The target is the EH domain of UBA domain-containing protein 8 from Schizosaccharomyces pombe.

Target sequence: DRSNFYQLFSKIDNENKGYIVGGEAVPFFMASHLDSEELARIWDTVDTQDRGYIDKDEFAVAMEIIKLRLSGKSLASILAYDDNPTEPTMQQNLVSDDT

Starting nanobody, numbered sequentially along the chain: EVQLVESGGGLVQPGRSLTLSCAASGFTDSIGSMGWYRQAPGKQRELVAAIADGRTYYADSVKGRFTISRDNAKNSIYLQMNSLRPEDTALYYCAAFLSFSEGPPYWGQGTQVTVSS

A model of the two together, with the target as the first chain:
Amino acid sequence: DRSNFYQLFSKIDNENKGYIVGGEAVPFFMASHLDSEELARIWDTVDTQDRGYIDKDEFAVAMEIIKLRLSGKSLASILAYDDNPTEPTMQQNLVSDDT
Amino acid sequence: EVQLVESGGGLVQPGRSLTLSCAASGFTDSIGSMGWYRQAPGKQRELVAAIADGRTYYADSVKGRFTISRDNAKNSIYLQMNSLRPEDTALYYCAAFLSFSEGPPYWGQGTQVTVSS
């Protein structure tokens, strides 16, 4: 669960700012051995407001993505929330033939 | 028993070079990544460079002037600092990060670099 990531976050954020900047996070993410391009995509995914820092919840999401990637899933599939096969739900009520 | 020992700091004139060294000892597991941080008086500590598996990261302020390298056999890293500027003056810390999702980094005690006429 996320509690272990929150504990780790609090140890990285040793000044209790409530957020960590990229300089505090980069070496932890690099220890995953994922390449810089993948780590940058993960960061951009969780830093949704493009602030250059992330809070504990955003950090926990990043850690979950990294763990899934290390378990063998492709980054594309992990990040595919927008690439899920779209049922035309948006129109769609279609109603349709839904069962 | 875990130790990170920095060396190589000193007083140098602007435009000159220094090489910092950091030796890690007492670690029972492989170190996943290592890095150099610096802290100038009155400022927060900032990441200067990091290295994992030959992959490197540099802060924008030092790109092109500083080079990090690692000797995996000795669990040591080096920071070659060229074209030093007064704003590079800081206490430089070595840090080591174990495998992903382990605890916080281990820190050295730091070595002072002073760039001044």

All structures and binding effects here are computed estimates that experiments would have to confirm.

The first design makes the swap P104D in the binder's CDR3 loop, where proline rests against target K11. Binding-wise, the variant is predicted to be essentially unchanged, and the starting nanobody remains the parent sequence. Aspartate keeps the contact and adds a salt bridge to the lysine. Exposed charge pairs often gain little, since both partners must give up water.

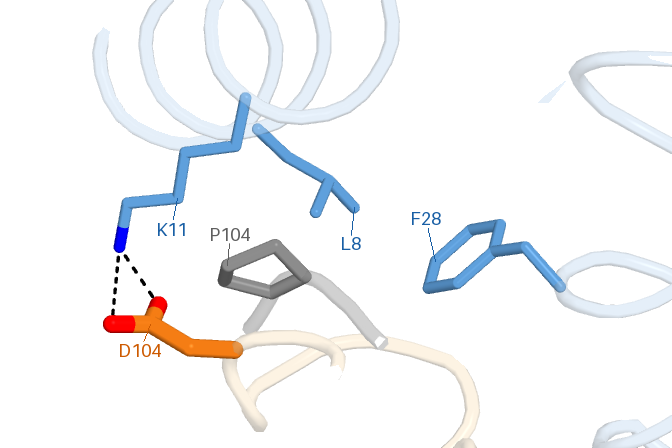
P104D beside target L8, K11 and F28, with the old side chain gray, the new one orange and target residues blue. Only one of the repeated predictions is pictured each time, with dashes for its possible hydrogen bonds; only those that persist from model to model count as bonds in the text.

Next comes G103S/P104D/P105V in CDR3. The glycine grazes target L8 and F28, proline 104 meets target K11, and proline 105 has no steady partner. With these swaps in place, the binder is predicted to bind better, and this becomes the parent sequence. Serine remains peripheral, aspartate forms its salt bridge, and valine lies against target K11 and I12. Since P104D alone changes little, valine's nonpolar contact is a plausible contributor, though it is not isolated.

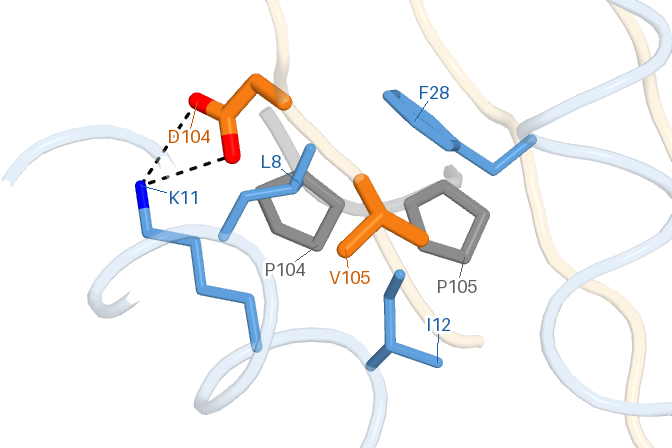
P104D and P105V beside target L8, K11, I12 and F28.

F97Y adds a hydroxyl to a CDR3 ring that touches target I12, P27 and F28. Provided F97Y is present, the binder's hold is expected to loosen slightly, so the parent sequence stays. Tyrosine hydrogen-bonds to the backbone of target E24 but leaves I12, while binder Y37 shifts its bond from target E24 to G23. The new bond may merely replace an existing one.

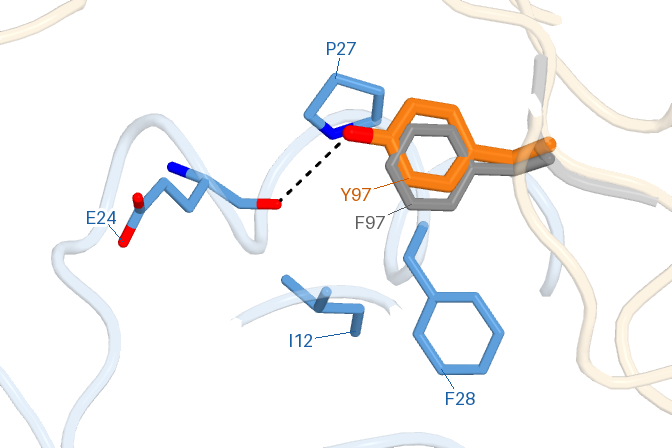
F97Y among target I12, E24, P27 and F28.

S33Y/F100Y/D104V spans two loops. In CDR1, serine 33 bonds to the backbone of target P27 and touches A31. In CDR3, phenylalanine 100 sits among target F28, S32, M63, I66, K67 and L70, and aspartate 104 pairs with target K11. Carrying these swaps, the binder is predicted to attach far less firmly, and they are dropped. No reliable pose emerges, so crowding at position 33, a hydroxyl in nonpolar surroundings and the missing charge are only possible explanations.

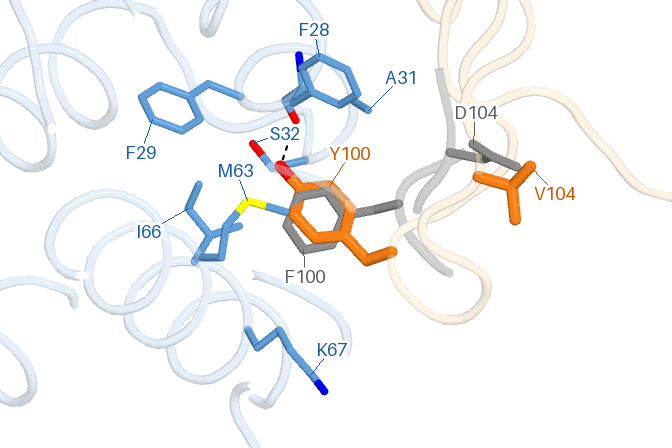
F100Y and D104V with target F28, F29, A31, S32, M63, I66 and K67.

S33F/I51L/V105Q replaces the same serine, a CDR2 isoleucine that grazes target M30, and the valine against target K11 and I12. The computed result is far weaker binding, leaving the parent sequence in place. Again the pose is too uncertain to interpret. An aromatic ring at binder position 33 is a suspect shared with the previous design.

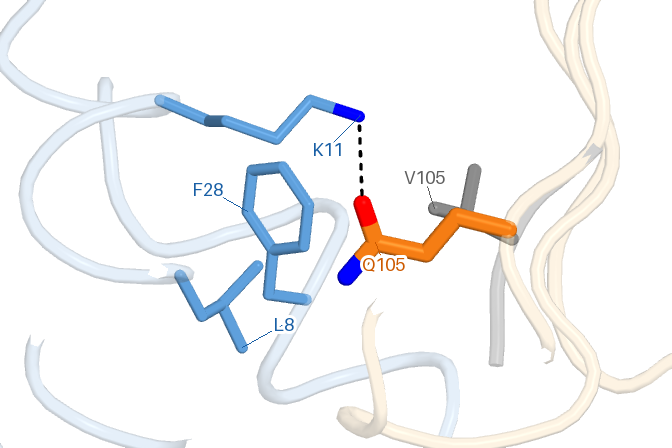
V105Q near target L8, K11 and F28, with the old binder laid onto the new pose.

F100L changes only the CDR3 ring lying between target F28, S32 and the helical stretch from M63 to L70. In binding terms, the variant is predicted to be about the same, and it is not adopted. Leucine keeps just target F28 and S32, while binder R55 gains contact with target M30. A smaller hydrophobic group apparently suffices in this background.

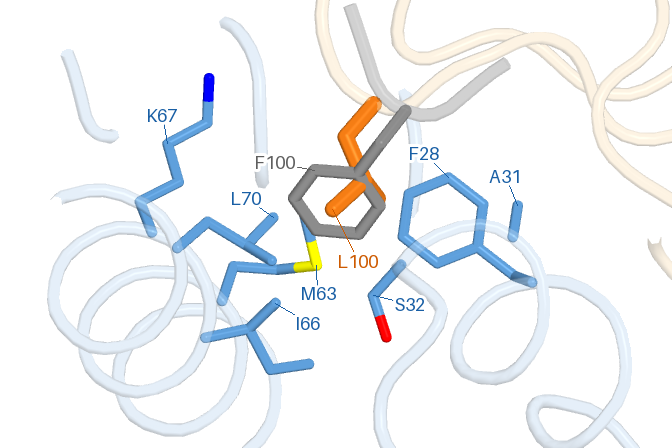
F100L among target F28, A31, S32, M63, I66, K67 and L70.

In S33Y/I51D/R55K, the outgoing serine bonds to target P27, the isoleucine skims target M30, and the CDR2 arginine bonds to the backbone of target L34. With these swaps, the modelled binder binds worse, and the parent sequence stands. Tyrosine touches target P27 without the hydrogen bond, and neither aspartate nor lysine finds a steady partner. Binder Y37 and Q39 also lose their bonds to target E24 and E15, so the cost is probably spread out.

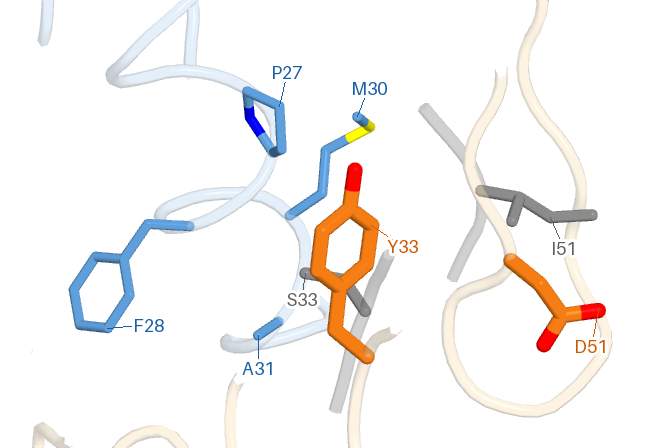
S33Y and I51D near target P27, F28, M30 and A31.

S101P alters a CDR3 serine with no steady target contact. Provided proline is present, the binder's hold is predicted to tighten greatly, and this design becomes the parent sequence. Proline has no steady contact either, but binder S99 gains a hydrogen bond to target H33, and binder S33 settles against target P27 and M30. Proline restricts backbone rotation, so it likely holds the loop in a shape suited to binding.

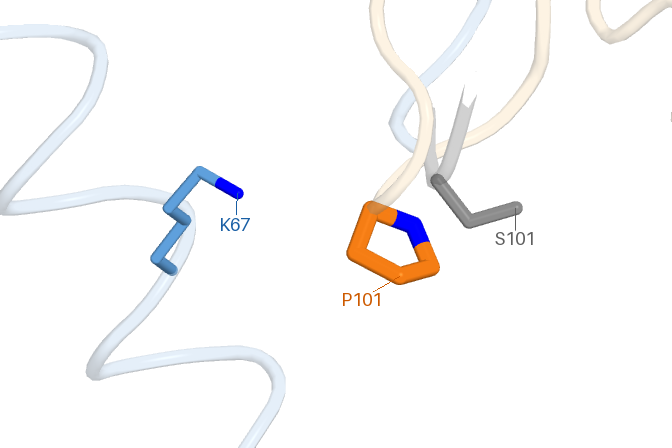
S101P near target K67.

S103G/D104A/V105I revisits CDR3, where serine brushes target L8 and M63, aspartate pairs with target K11, and valine touches target K11 and I12. Carrying this set, the binder is expected to attach much less firmly, and it is discarded. Glycine and alanine make only glancing contact, while isoleucine reaches target L8, I12 and F28. The lost salt bridge may matter, as may a shift in fit that costs binder S33 its packing against target P27 and M30.

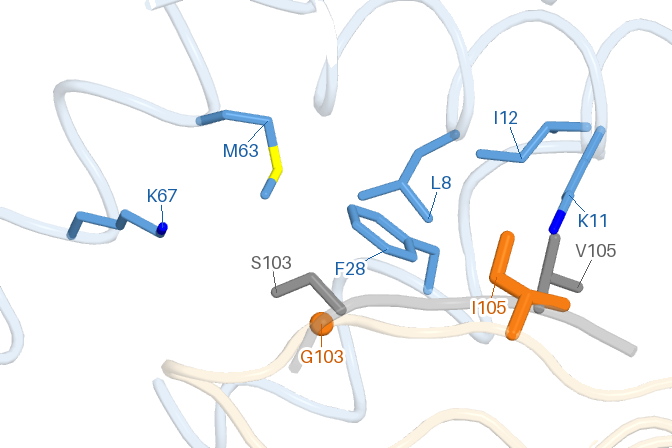
V105I and S103G with target L8, K11, I12, F28, M63 and K67.

F97V/S99V/D104E replaces the ring against target I12, P27 and F28, the serine bonded to target H33, and the aspartate paired with target K11. Computed for this combination: far weaker binding, so the parent sequence is retained. Glutamate preserves the salt bridge, valine 97 trades target I12 for A31, and valine 99 trades target H33 for A31 and K67. Binder F100 also loses target F28, suggesting that the new contacts cannot repay the disturbed aromatic packing.

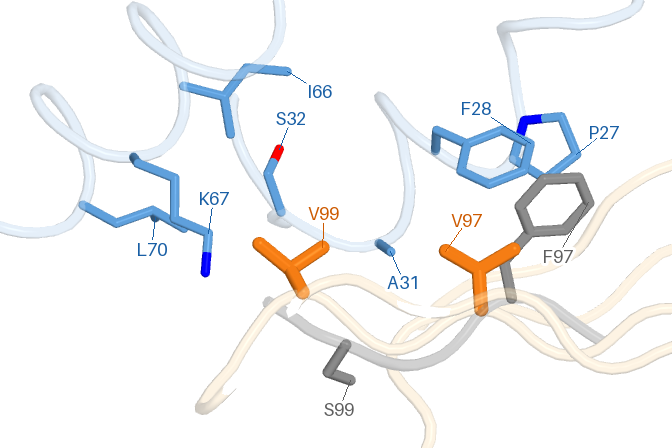
F97V and S99V with target P27, F28, A31, S32, I66, K67 and L70.

G32T/S33F/R55Y changes a CDR1 glycine that skims target M30, A31 and H33, along with the serine and arginine bonded to the backbones of target P27 and L34. For binding, the variant is predicted to be severely impaired, and it is set aside. Threonine touches target A31, phenylalanine meets P27 and M30, and tyrosine also meets M30. Both backbone bonds disappear, and the added bulk may displace the binder's framework, whose L47 loses target V26.

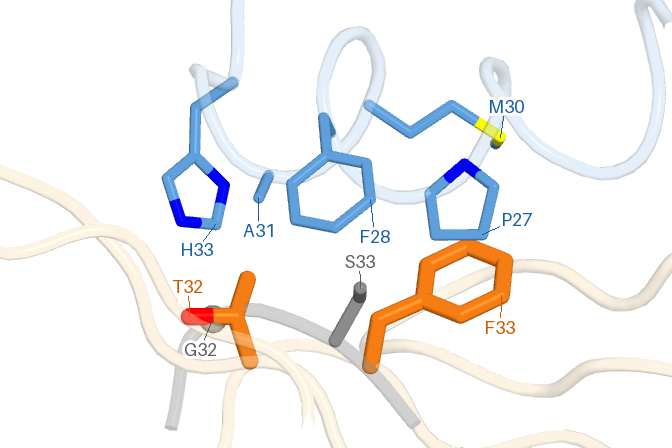
S33F and G32T beside target P27, F28, M30, A31 and H33.

S99F/F100L/P101A rewrites three CDR3 neighbors: the serine bonded to target H33, the ring in the patch around target F28 and M63, and the proline without a steady partner. With all three in place, the binder is predicted to bind worse, and the parent sequence is kept. The new phenylalanine takes over the patch, while leucine moves to target S32, H33 and L70. Filling the patch from another position apparently does not offset losing the hydrogen bond and proline's restraint.

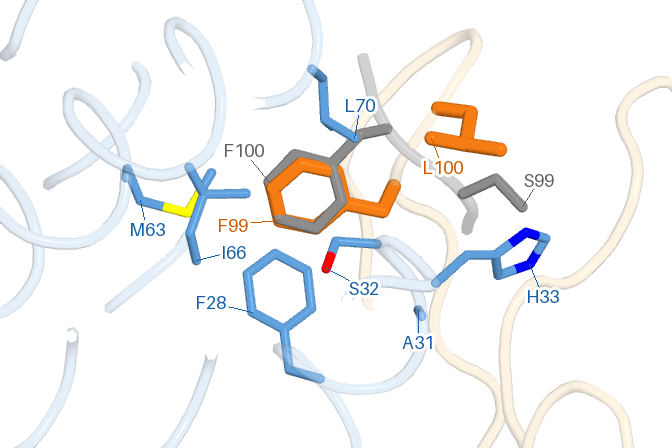
F100L and S99F among target F28, A31, S32, H33, M63, I66 and L70.

S30R/S33A/A52G changes a CDR1 serine with no steady contact, the serine against target P27, M30 and A31, and a CDR2 alanine against target M30. Provided these swaps are present, the hold is expected to tighten slightly, giving a new parent sequence. Arginine finds no steady partner, alanine 33 touches target P27 and M30 without a hydrogen bond, and glycine only grazes M30. Binder F100 gains a backbone-to-backbone bond with target A31, and binder R55 bonds to target S36. Smaller residues may allow closer seating, but no single swap can be credited.

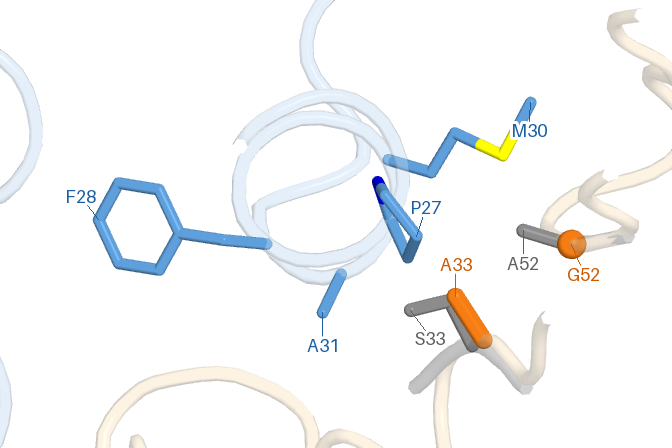
S33A and A52G beside target P27, F28, M30 and A31.

P101D replaces the CDR3 proline, which now just brushes target K67. Carrying P101D, the binder is predicted to attach far less firmly, so proline stays. Aspartate makes no steady contact despite the nearby lysine. Binder S99 loses its bond to target H33 and binder F97 loses target I12, supporting the inference that proline works through loop shape.

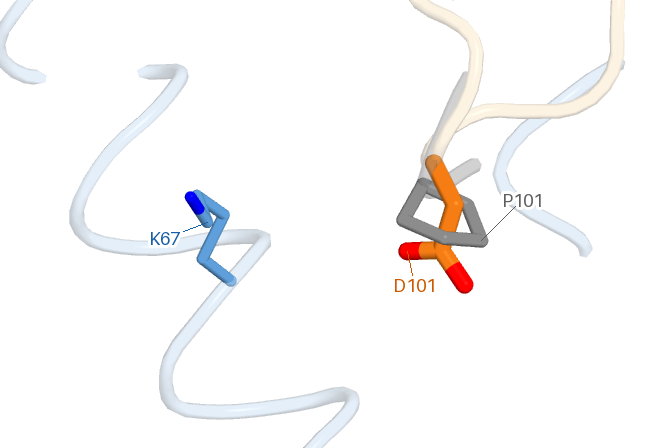
P101D near target K67.

A33S/S103L/V105I changes the alanine against target P27 and M30, the serine skimming target L8 and M63, and the valine against target K11 and I12. The calculation gives much weaker binding, and the swaps are rejected. Serine regains its backbone bond to target P27, leucine reaches F28 and M63, and isoleucine adds L8. However, binder F100 loses target F28 and A31, and binder F97 loses target I12. The larger side chains may compete with these rings for the same surface.

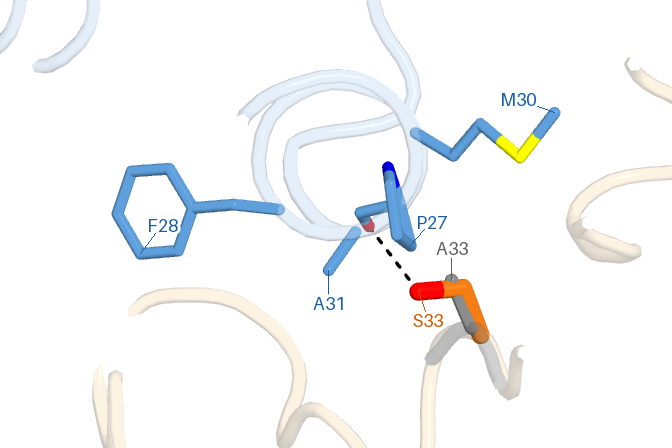
A33S beside target P27, F28, M30 and A31.

F100M puts a flexible chain in place of the ring touching target F28, A31, S32, M63, I66 and L70. Binding-wise, the variant is predicted to be impaired, and phenylalanine is kept. Methionine retains the backbone bond to target A31 but packs against only F28, S32 and I66. Because leucine also sheds contacts in an earlier parent without a clear penalty, coverage alone does not explain this. Methionine's flexibility or the changed background may matter.

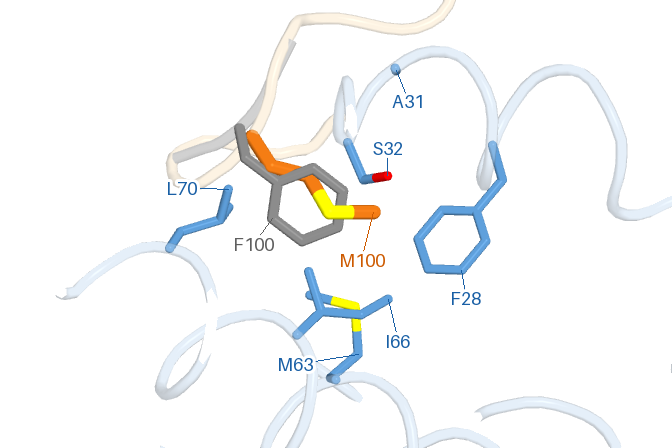
F100M among target F28, A31, S32, M63, I66 and L70.

The best design overall carries S30R/S33A/A52G/S101P/G103S/P104D/P105V. It is predicted to bind far better than the starting nanobody, with a confidently modelled interface.

Final sequence: EVQLVESGGGLVQPGRSLTLSCAASGFTDRIGAMGWYRQAPGKQRELVAAIGDGRTYYADSVKGRFTISRDNAKNSIYLQMNSLRPEDTALYYCAAFLSFPESDVYWGQGTQVTVSS

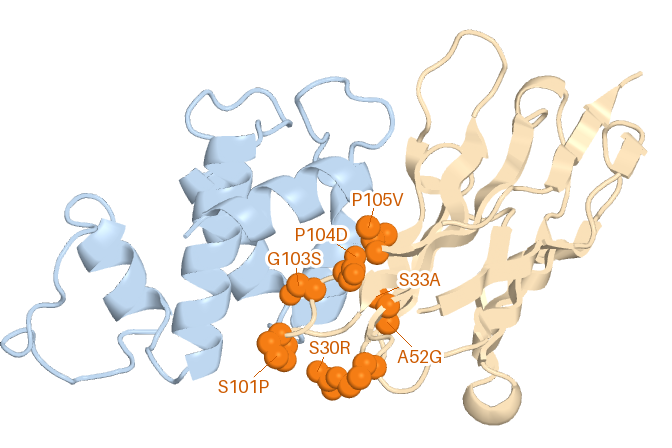
The whole final complex, with the target pale blue, the binder pale orange and side chains that differ from the start as orange spheres.

The predictions favor a binder whose CDR3 presents hydrophobic side chains from a restrained loop. Binder F97 covers target I12, P27 and F28, while binder F100 occupies the patch around target F28, M63, I66 and L70. Proline at binder position 101 has the clearest support from single swaps, despite scarcely meeting the target. Around these, the favored design uses serine 99 to bond to target H33, aspartate 104 to pair with target K11, and a compact valine 105 against target K11 and I12.

Outside CDR3, the predictions lean toward small residues at binder positions 33 and 52, near target M30, and retain binder D53 and R55 for hydrogen bonds to target H33, L34 and S36. The unaltered framework takes part too, with Y37 bonding to target E24 and L47 covering target G23, V26 and P27. The models disfavor replacing the binder's proline 101, or using methionine at 100 and, mildly, tyrosine at 97. They also disfavor designs with aromatics at 33 or larger side chains at 103 and 105, although that evidence comes only from combined swaps.